# Shaping a nanobody against flavodoxin

The target is a flavodoxin from the Terrabacteria group, and the starting binder is a 122-residue nanobody. The structures and binding effects described here are plausible, but all are computed and none measured.

Target sequence: MNVLVTTASKHGATAEIGEAIAKVLNARGHATVVMAPEEVEHVDNVDAVIIGSAVYAGHWLKSAKQLIERCQAGLVGIPVWTFSSGPIGDPPKPDEDPVDVADILTAVNTTEHRLFAGKLDVDKLGFAERAIIKALRAPSGDFRDWEAIKSWANEIGAALAG

Starting nanobody: EVQLQASGGGLVQAGGSLRLSCAASGSTFSGLVTAWYRQSPGKERELVAKSFDGEAYYADSVKGRFTISNDAAKNTVDLQMNSLKPEDTAVYYCNAGVSFGLSTSDAEYSVWGQGTQVTVSS

Here is the predicted structure of the unmutated complex.
Amino acid sequence: MNVLVTTASKHGATAEIGEAIAKVLNARGHATVVMAPEEVEHVDNVDAVIIGSAVYAGHWLKSAKQLIERCQAGLVGIPVWTFSSGPIGDPPKPDEDPVDVADILTAVNTTEHRLFAGKLDVDKLGFAERAIIKALRAPSGDFRDWEAIKSWANEIGAALAG
Amino acid sequence: EVQLQASGGGLVQAGGSLRLSCAASGSTFSGLVTAWYRQSPGKERELVAKSFDGEAYYADSVKGRFTISNDAAKNTVDLQMNSLKPEDTAVYYCNAGVSFGLSTSDAEYSVWGQGTQVTVSS
Repeated sequence: MNVLVTTASKHGATAEIGEAIAKVLNARGHATVVMAPEEVEHVDNVDAVIIGSAVYAGHWLKSAKQLIERCQAGLVGIPVWTFSSGPIGDPPKPDEDPVDVADILTAVNTTEHRLFAGKLDVDKLGFAERAIIKALRAPSGDFRDWEAIKSWANEIGAALAG
Repeated sequence: EVQLQASGGGLVQAGGSLRLSCAASGSTFSGLVTAWYRQSPGKERELVAKSFDGEAYYADSVKGRFTISNDAAKNTVDLQMNSLKPEDTAVYYCNAGVSFGLSTSDAEYSVWGQGTQVTVSS
């Protein structure tokens, strides 16, 4: 299967999730490529797509939403899996889907969405963000569940084989 | 250390306009999720408008009438309210925080300003 993984990411943590998914799919024999959403012009000759985005203020990043708008006609005709990344802490919070997800799933004709915990690297934050983190004693660190990510990628790979 | 102060409320006739302003001290709004909420007597506080990364999102009840914007020169987040209705009567609160990509009806990692009263007469 020729598979596209495309992930909108602001600080890289969500892009690393996309890369991990692609590694699992490649190991299973699916020819899988990773592209930034801005680089995807069309999905011709692609058998399946995984679209992921970091979530800010409850919404997917603009580049992922623009990709969906640009490629909608092709996407509705092939299998699509989606994921969001953003929750932090232990347990990760919040645990609800982003507000965009229902419309996104409809636009690409899929029911597949997974919410994964993210990473908060204080070194990548601006001064105002750090001031808020300090004032509220918000949790920082890497909360990503790599076993859940790999398990989901294996589910995708199995579905593509059958 | 970050403190927010909302201002610009008042009494206005239905169909009129007001511009609310949220000033920050101890920080700028750069890189933050900014929002306006409102609360009417006897009701829960509700999101009115939210802004991040050049995108703005609005409650259905205010779409097309309200506009959220940042003014970096004044270090404010403003809410332009047009075509006001009596049901817009509420105390308006500004909010700024870090949303780590999360949908939240409560701004969990954020700070609140003092409210400003908006009253729309029929």

Residues are numbered sequentially along each chain, without antibody numbering. The starting design grips three neighboring areas. Its framework V2, CDR1 L32 and CDR3 V98 and V111 gather around I132 on a target helix. Binder V33, K50, F52, Y57 and S99 meet the target loop from Y56 to H59. Finally, CDR3 F100 and Y109 cover a hydrophobic patch formed by target I88, L120, A138 and P139.

Each variant is built on the running best and compared with it.

## 1. G31L/V98F/Y109F

Binder G31 in CDR1 grazes target E129. In CDR3, V98 rests against target E129 and I132, and Y109 against I88, A138 and P139.

The prediction is a large loss, so the starting design stays. The variant finds no reliable placement, leaving no new contacts to read. Leucine and phenylalanine may crowd the helix at 31 and 98, but the substitutions cannot be separated.

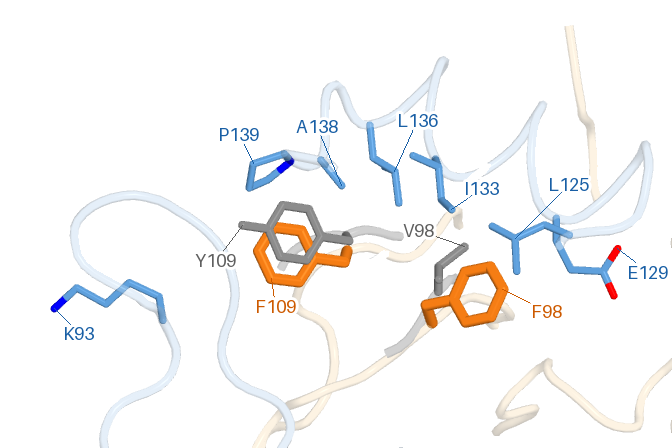
Y109F and V98F near target E129, I133, A138 and P139, with old side chains gray, new ones orange and target residues blue. In every panel, a dashed line is a polar contact in that particular model; the text counts only contacts that most of the models share.

## 2. F100E

Binder F100, in CDR3, lies against target I88 and L120.

Glutamate comes out ahead in the prediction, and this variant becomes the running best. E100 keeps the L120 contact and adds both packing and a hydrogen bond with target Y56. Binder S99 now hydrogen-bonds to target E129, and Y109 reaches L120. A slimmer side chain with a polar tip probably suits the space beside the tyrosine and lets its neighbors settle.

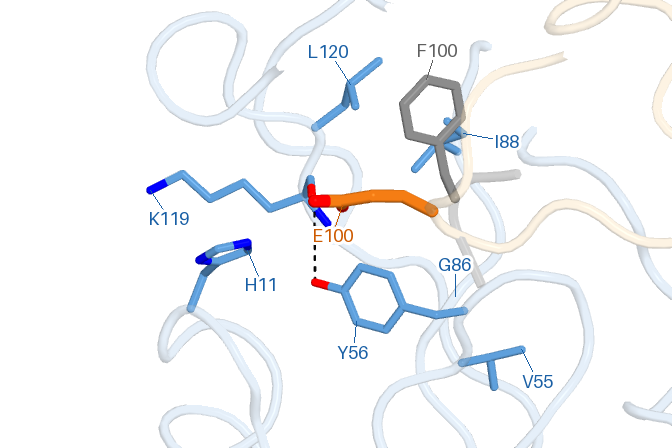
F100E with target Y56, I88 and L120.

## 3. F52Y

In CDR2, binder F52 sits against target Y56 and A57.

The predicted effect is neutral, and F52 stays. Tyrosine preserves the ring contacts and hydrogen-bonds to target K10, while binder L102 picks up target P98. The new bond may merely replace bonds that both groups could make with water.

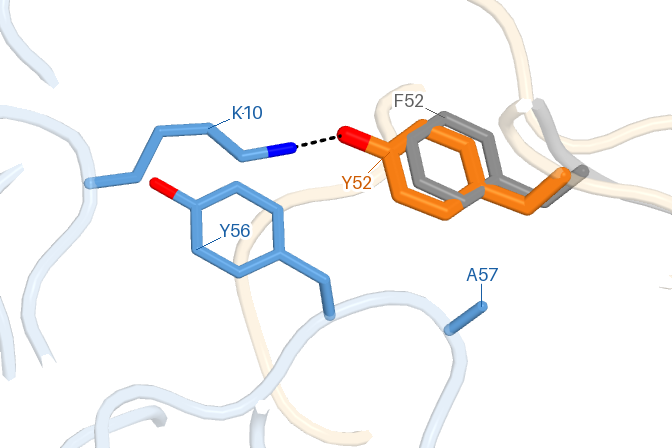
F52Y with target K10, Y56 and A57.

## 4. Y57F/A107L/Y109V

Binder Y57 in CDR2 leans on target H59, and A107 in CDR3 brushes target L136. Binder Y109 now spans target I88, G89, L120, I133, A138 and P139, with hydrogen bonds to the backbone of G89 and P139.

This variant falls far behind in the prediction and is dropped. F57 still meets H59, but L107 finds no lasting partner and V109 retains only A138. Binder S99 also loses its backbone bond to target E129. The likeliest cause is valine, which has neither the reach nor the hydroxyl of tyrosine.

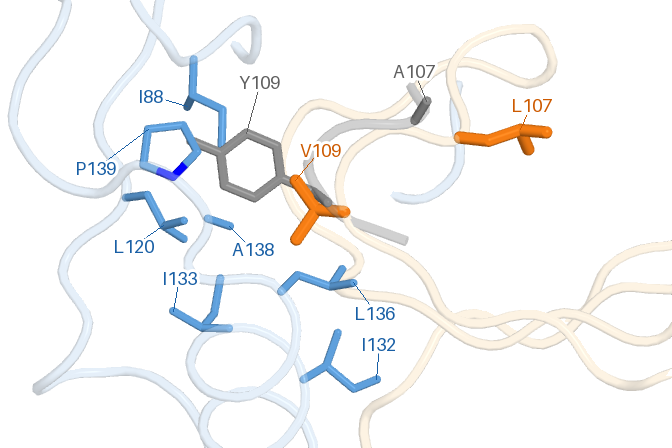
Y109V and A107L with target I88, L120, L136, A138 and P139.

## 5. S30Q/L32F/S99T

In CDR1, S30 skims target A128, and L32 nestles against target A128, E129 and I132. Binder S99 bonds backbone to backbone with target A57 and also hydrogen-bonds to E129.

The combination is computed to be strongly unfavorable and is set aside. No dependable pose emerges. A ring at 32 or a branched side chain at 99 could disturb a close fit, though neither is isolated here.

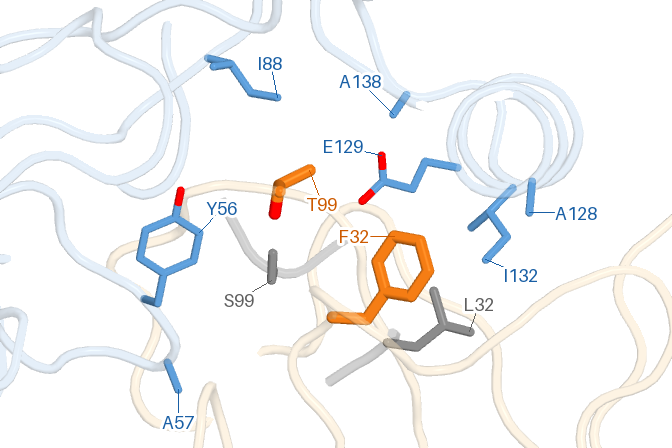
L32F and S99T with target A57, A128, E129 and I132.

## 6. S99A/L102W/S103R

All three positions are in CDR3. S99 bonds to target A57 and E129, L102 makes a backbone bond with target G58, and S103 hydrogen-bonds to target E96.

The result is a predicted gain, and all three substitutions enter the running best. A99 gives up the E129 bonds but keeps the A57 backbone bond and touches target Y56. W102 rests on target A57, while R103 lies along target P94 and forms a salt bridge with E96. In CDR2, K50 gains a bond to target H59, and E55 pairs with target K62.

Added packing and charge pairing plausibly outweigh one drawback: binder E100 now sits near the similarly charged target E129.

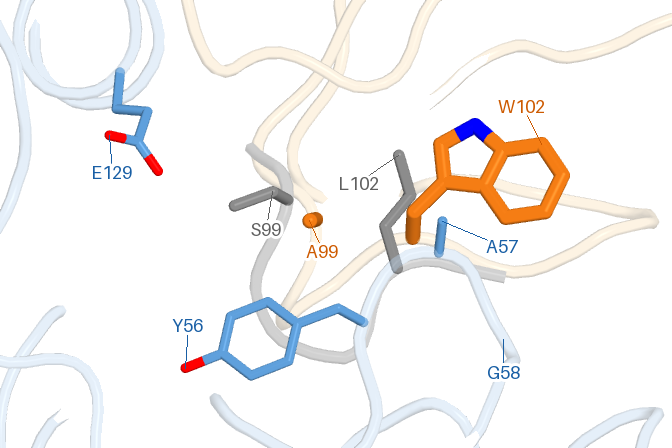
L102W and S99A with target Y56, A57, G58 and E129.

## 7. G101Y

Binder G101, in CDR3, has only glancing contact with target I88, K93 and P94.

The prediction is essentially unchanged, so glycine stays. Y101 covers target I88, L120, I133, A138 and P139 and hydrogen-bonds to the P139 backbone, and binder E100 is no longer close to target E129. However, binder Y109 loses target I88, and V2 loses A131. The new ring may largely be taking over surface that Y109 already covered.

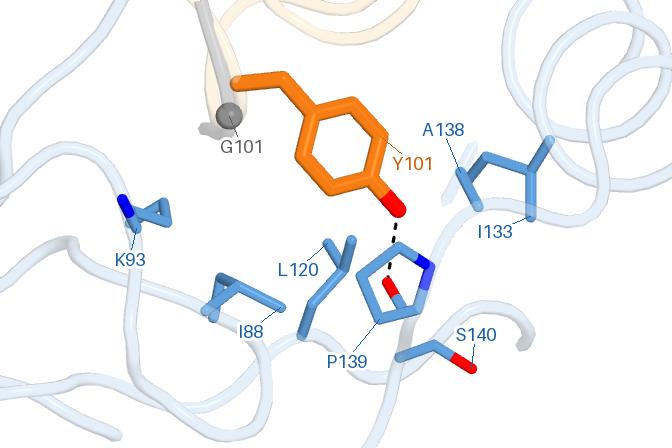
G101Y with target I88, L120, I133, A138 and P139.

## 8. S27L/Y109K/S110A

S27 in CDR1 lightly touches target F127, A128 and A131. In CDR3, Y109 fills the patch between target I88 and P139, and S110 grazes target I132 and L136.

The predicted effect is negative, and the running best stands. L27 reaches target I132 and binder S105 bonds to target E96, but K109 and A110 only brush L136. Exchanging a well-seated ring for a charged chain probably costs more than those additions return.

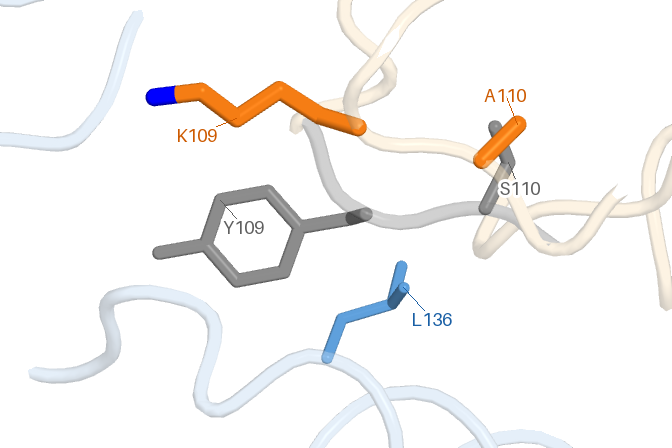
Y109K and S110A near target L136, with the old binder laid onto the new pose.

## 9. S30G/K50N/Y57A

Binder S30 sits at the edge of target A128. In CDR2, K50 hydrogen-bonds to target H59 and the A57 backbone, while Y57 leans on H59.

The variant comes out behind in the prediction and is not kept. G30 remains marginal, and neither N50 nor A57 of the binder holds a consistent contact. Both replacements are probably too short to reach the target loop.

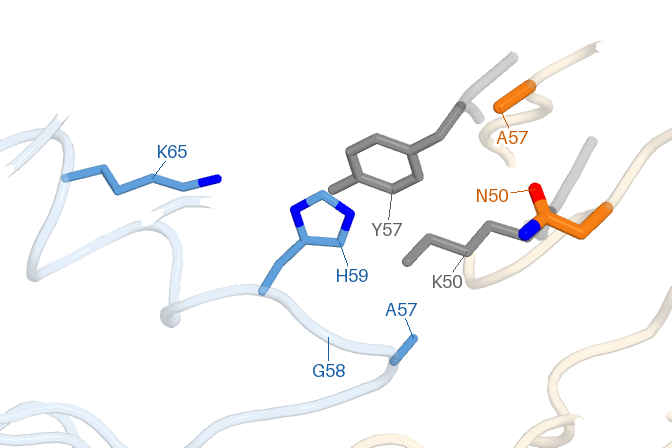
K50N and Y57A with target A57, G58, H59 and K65.

## 10. E100F/G101F/S110A

In CDR3, E100 touches target Y56 and L120 and lies near E129. G101 skims target I88, K93 and P94, and S110 skims I132 and L136.

This is a predicted loss, and the running best is retained. F100 meets target I88, L120 and I133 in place of Y56, F101 meets I88 and A138, and A110 stays peripheral. Meanwhile, binder Y109 loses I88, L120 and I133. The rings seem to compete for one patch, consistent with the earlier preference for glutamate at 100.

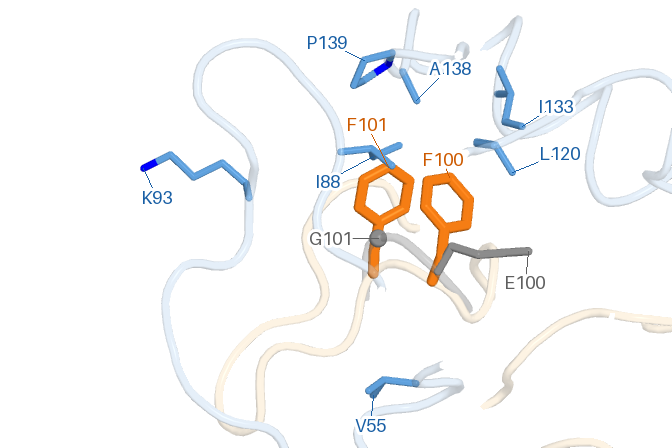
E100F and G101F with target I88, L120, I133 and A138.

## 11. S27L/F52N/Y57F

Binder S27 brushes the target helix around A128. In CDR2, F52 lies against target Y56 and A57, and Y57 against H59.

The predicted effect is strongly negative, so none of these carries forward. L27 reaches target I132 and F57 keeps H59, but N52 loses target Y56. Binder E100 regains a bond to Y56, while the contacts from binder V2 to target A131 and E55 to K62 disappear. Removing the ring at 52 is a plausible cause, although Y57F has now appeared in two large predicted losses.

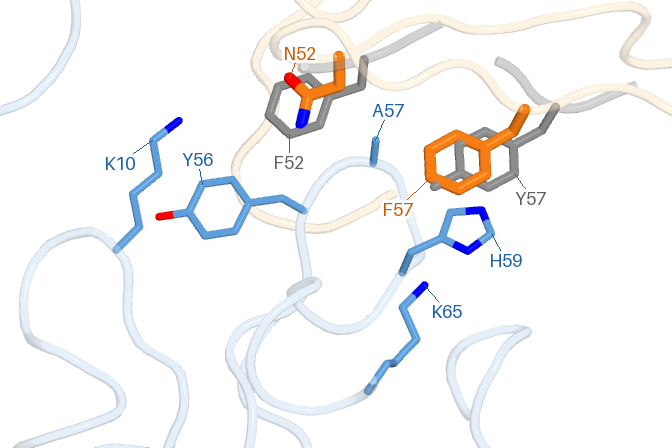
F52N and Y57F with target Y56, A57 and H59.

## 12. E55Q/E100T/Y109W

E55 in CDR2 forms a salt bridge with target K62. In CDR3, E100 touches target Y56 and L120, and Y109 spans the hydrophobic patch.

A large predicted loss leaves the running best in place. The nanobody sits differently, with Q55 meeting target W60, K62 and K65. T100 makes only faint contacts, and W109 lies on target L136, A138 and P139, away from I88 and L120. Binder V2, K50 and F52 each lose a contact, and new ones from S27 and D53 apparently cannot compensate.

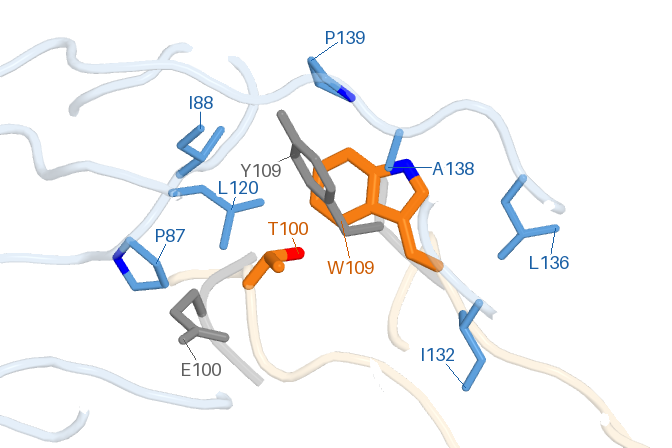
Y109W and E100T with target I88, L120, L136, A138 and P139.

## 13. F52Y

This substitution returns with S99A/L102W/S103R now in place. Binder F52 still rests against target Y56 and A57.

The prediction shows no real difference, and the variant is not adopted. Y52 again keeps the packing and bonds to target K10, while binder E55 loses its salt bridge to target K62. One polar contact may offset the other.

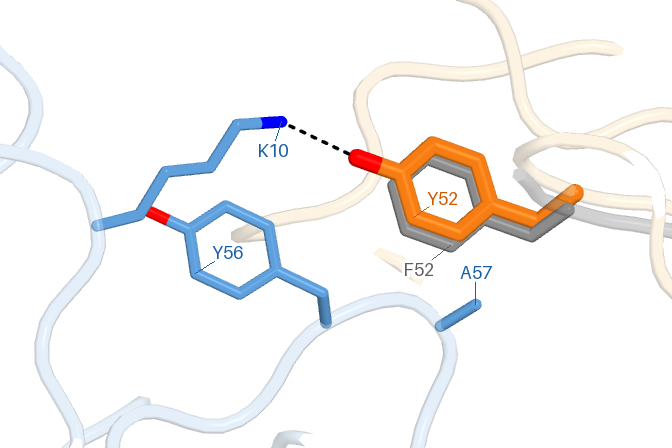
F52Y beside target K10, Y56 and A57.

## 14. F52Y/G101Y/S105N

Binder F52 touches target Y56 and A57, G101 grazes target I88, K93 and P94, and S105 in CDR3 has no regular partner.

The trio is computed to be favorable and becomes the running best. Y52 bonds to target K10, and Y101 covers target I88, L120, I133 and A138 while bonding to the P139 backbone. N105 remains unengaged, but binder R103, T104 and E108 gain packing with target E96, V99 and K93, respectively. Binder E100 is no longer close to target E129, though K50 loses its H59 bond and Y109 loses I88.

Each tyrosine was neutral alone. They may work together, or asparagine may help shape CDR3; the contacts do not settle which.

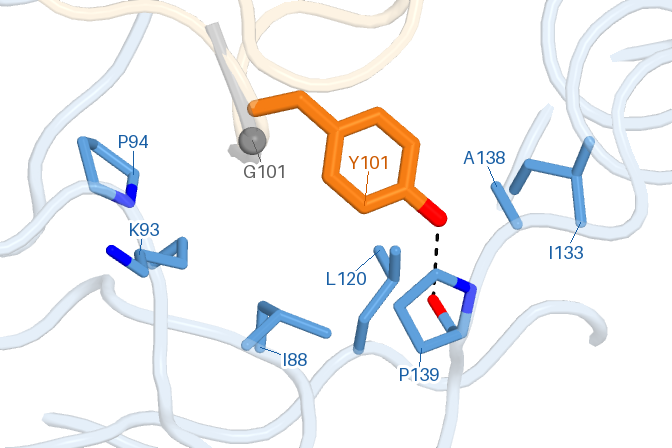
G101Y with target I88, L120, I133, A138 and P139.

## 15. S30R

Binder S30, in CDR1, lightly touches target A128 and E129.

The predicted effect is negligible, so serine stays. Arginine makes the same faint contacts and forms no salt bridge with E129. This position is probably too peripheral for the charge to matter.

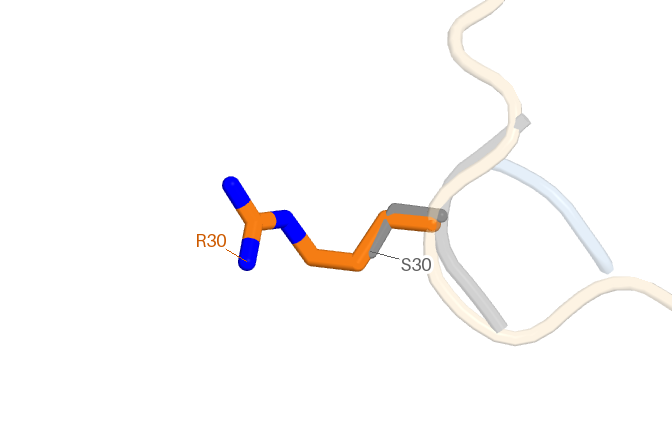
S30R, with no target residue close enough to be drawn.

## 16. A96W

Binder A96, at the base of CDR3, just brushes target I132.

Tryptophan is computed to be unfavorable, and alanine is retained. W96 gets no better hold on I132. Binder W102 gains target V55, G58 and P94, but E108 loses target K93 and V111 loses L136. The bulk may rearrange CDR3 from its base.

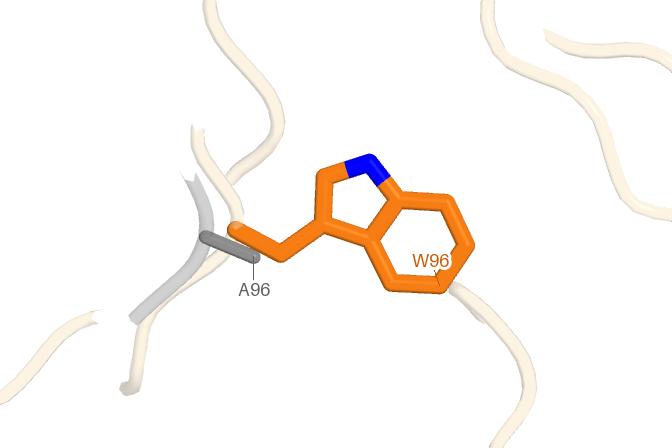
A96W, with no target residue near enough to be drawn.

## 17. S27I/T28Y/Y101W

In CDR1, S27 and T28 skim the target helix around A128. Binder Y101 fills the hydrophobic patch and bonds to the backbone of target P139.

The variant ends up far behind in the prediction and is discarded. I27 and Y28 remain marginal. W101 touches target I88, A138 and P139 but loses L120, I133 and the hydrogen bond. Binder V2, E108 and V111 also shed contacts. Tryptophan may fit the patch less well than tyrosine, though the CDR1 substitutions could contribute.

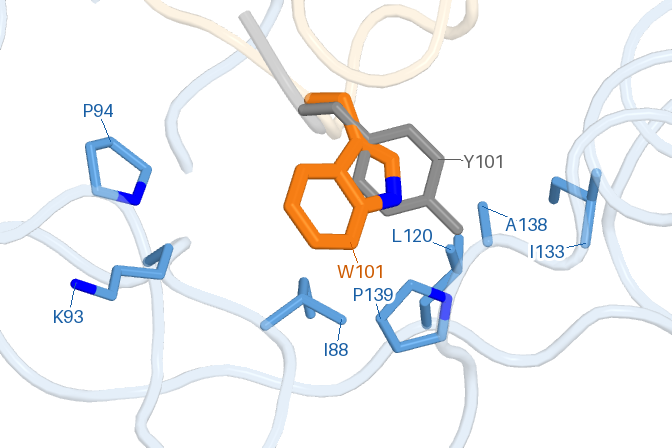
Y101W with target I88, L120, I133, A138 and P139.

## The final design and what the target wants

Variant 14 is the overall best. It carries F52Y/S99A/F100E/G101Y/L102W/S103R/S105N and comes out far ahead of the start in the prediction, with a confidently modelled interface.

Final nanobody: EVQLQASGGGLVQAGGSLRLSCAASGSTFSGLVTAWYRQSPGKERELVAKSYDGEAYYADSVKGRFTISNDAAKNTVDLQMNSLKPEDTAVYYCNAGVAEYWRTNDAEYSVWGQGTQVTVSS

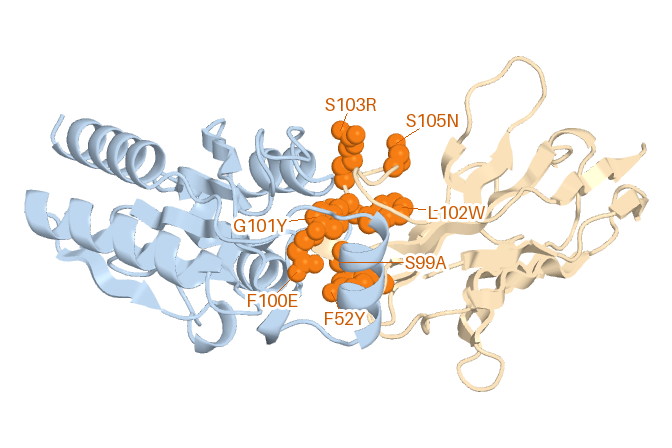
The final complex, with the target pale blue, the binder pale orange and side chains that differ from the start as orange spheres.

The predictions favor modest hydrophobic side chains against the target helix around I132, supplied by binder V2, L32, V98 and V111. On the patch formed by target I88, L120, I133, A138 and P139, they favor tyrosine at binder 109, joined in the best design by Y101, whose ring covers the surface while it bonds to exposed backbone. At binder 100, beside target Y56, glutamate is preferred to phenylalanine.

Along the target's Y56 to H59 loop, the favored design has long K50, aromatic rings at 52 and 57, and backbone hydrogen bonds from A99 and W102. Binder R103, T104 and E108 extend the interface toward target K93, P94, E96 and V99.

The predictions argue against bulk at binder 96. With less certainty, since those substitutions came in groups, they also discourage replacing Y109, shortening the CDR2 contact residues, enlarging the residues against the helix, and putting tryptophan at 101. An extra hydrogen bond or ring seems to count only when the neighboring contacts accommodate it.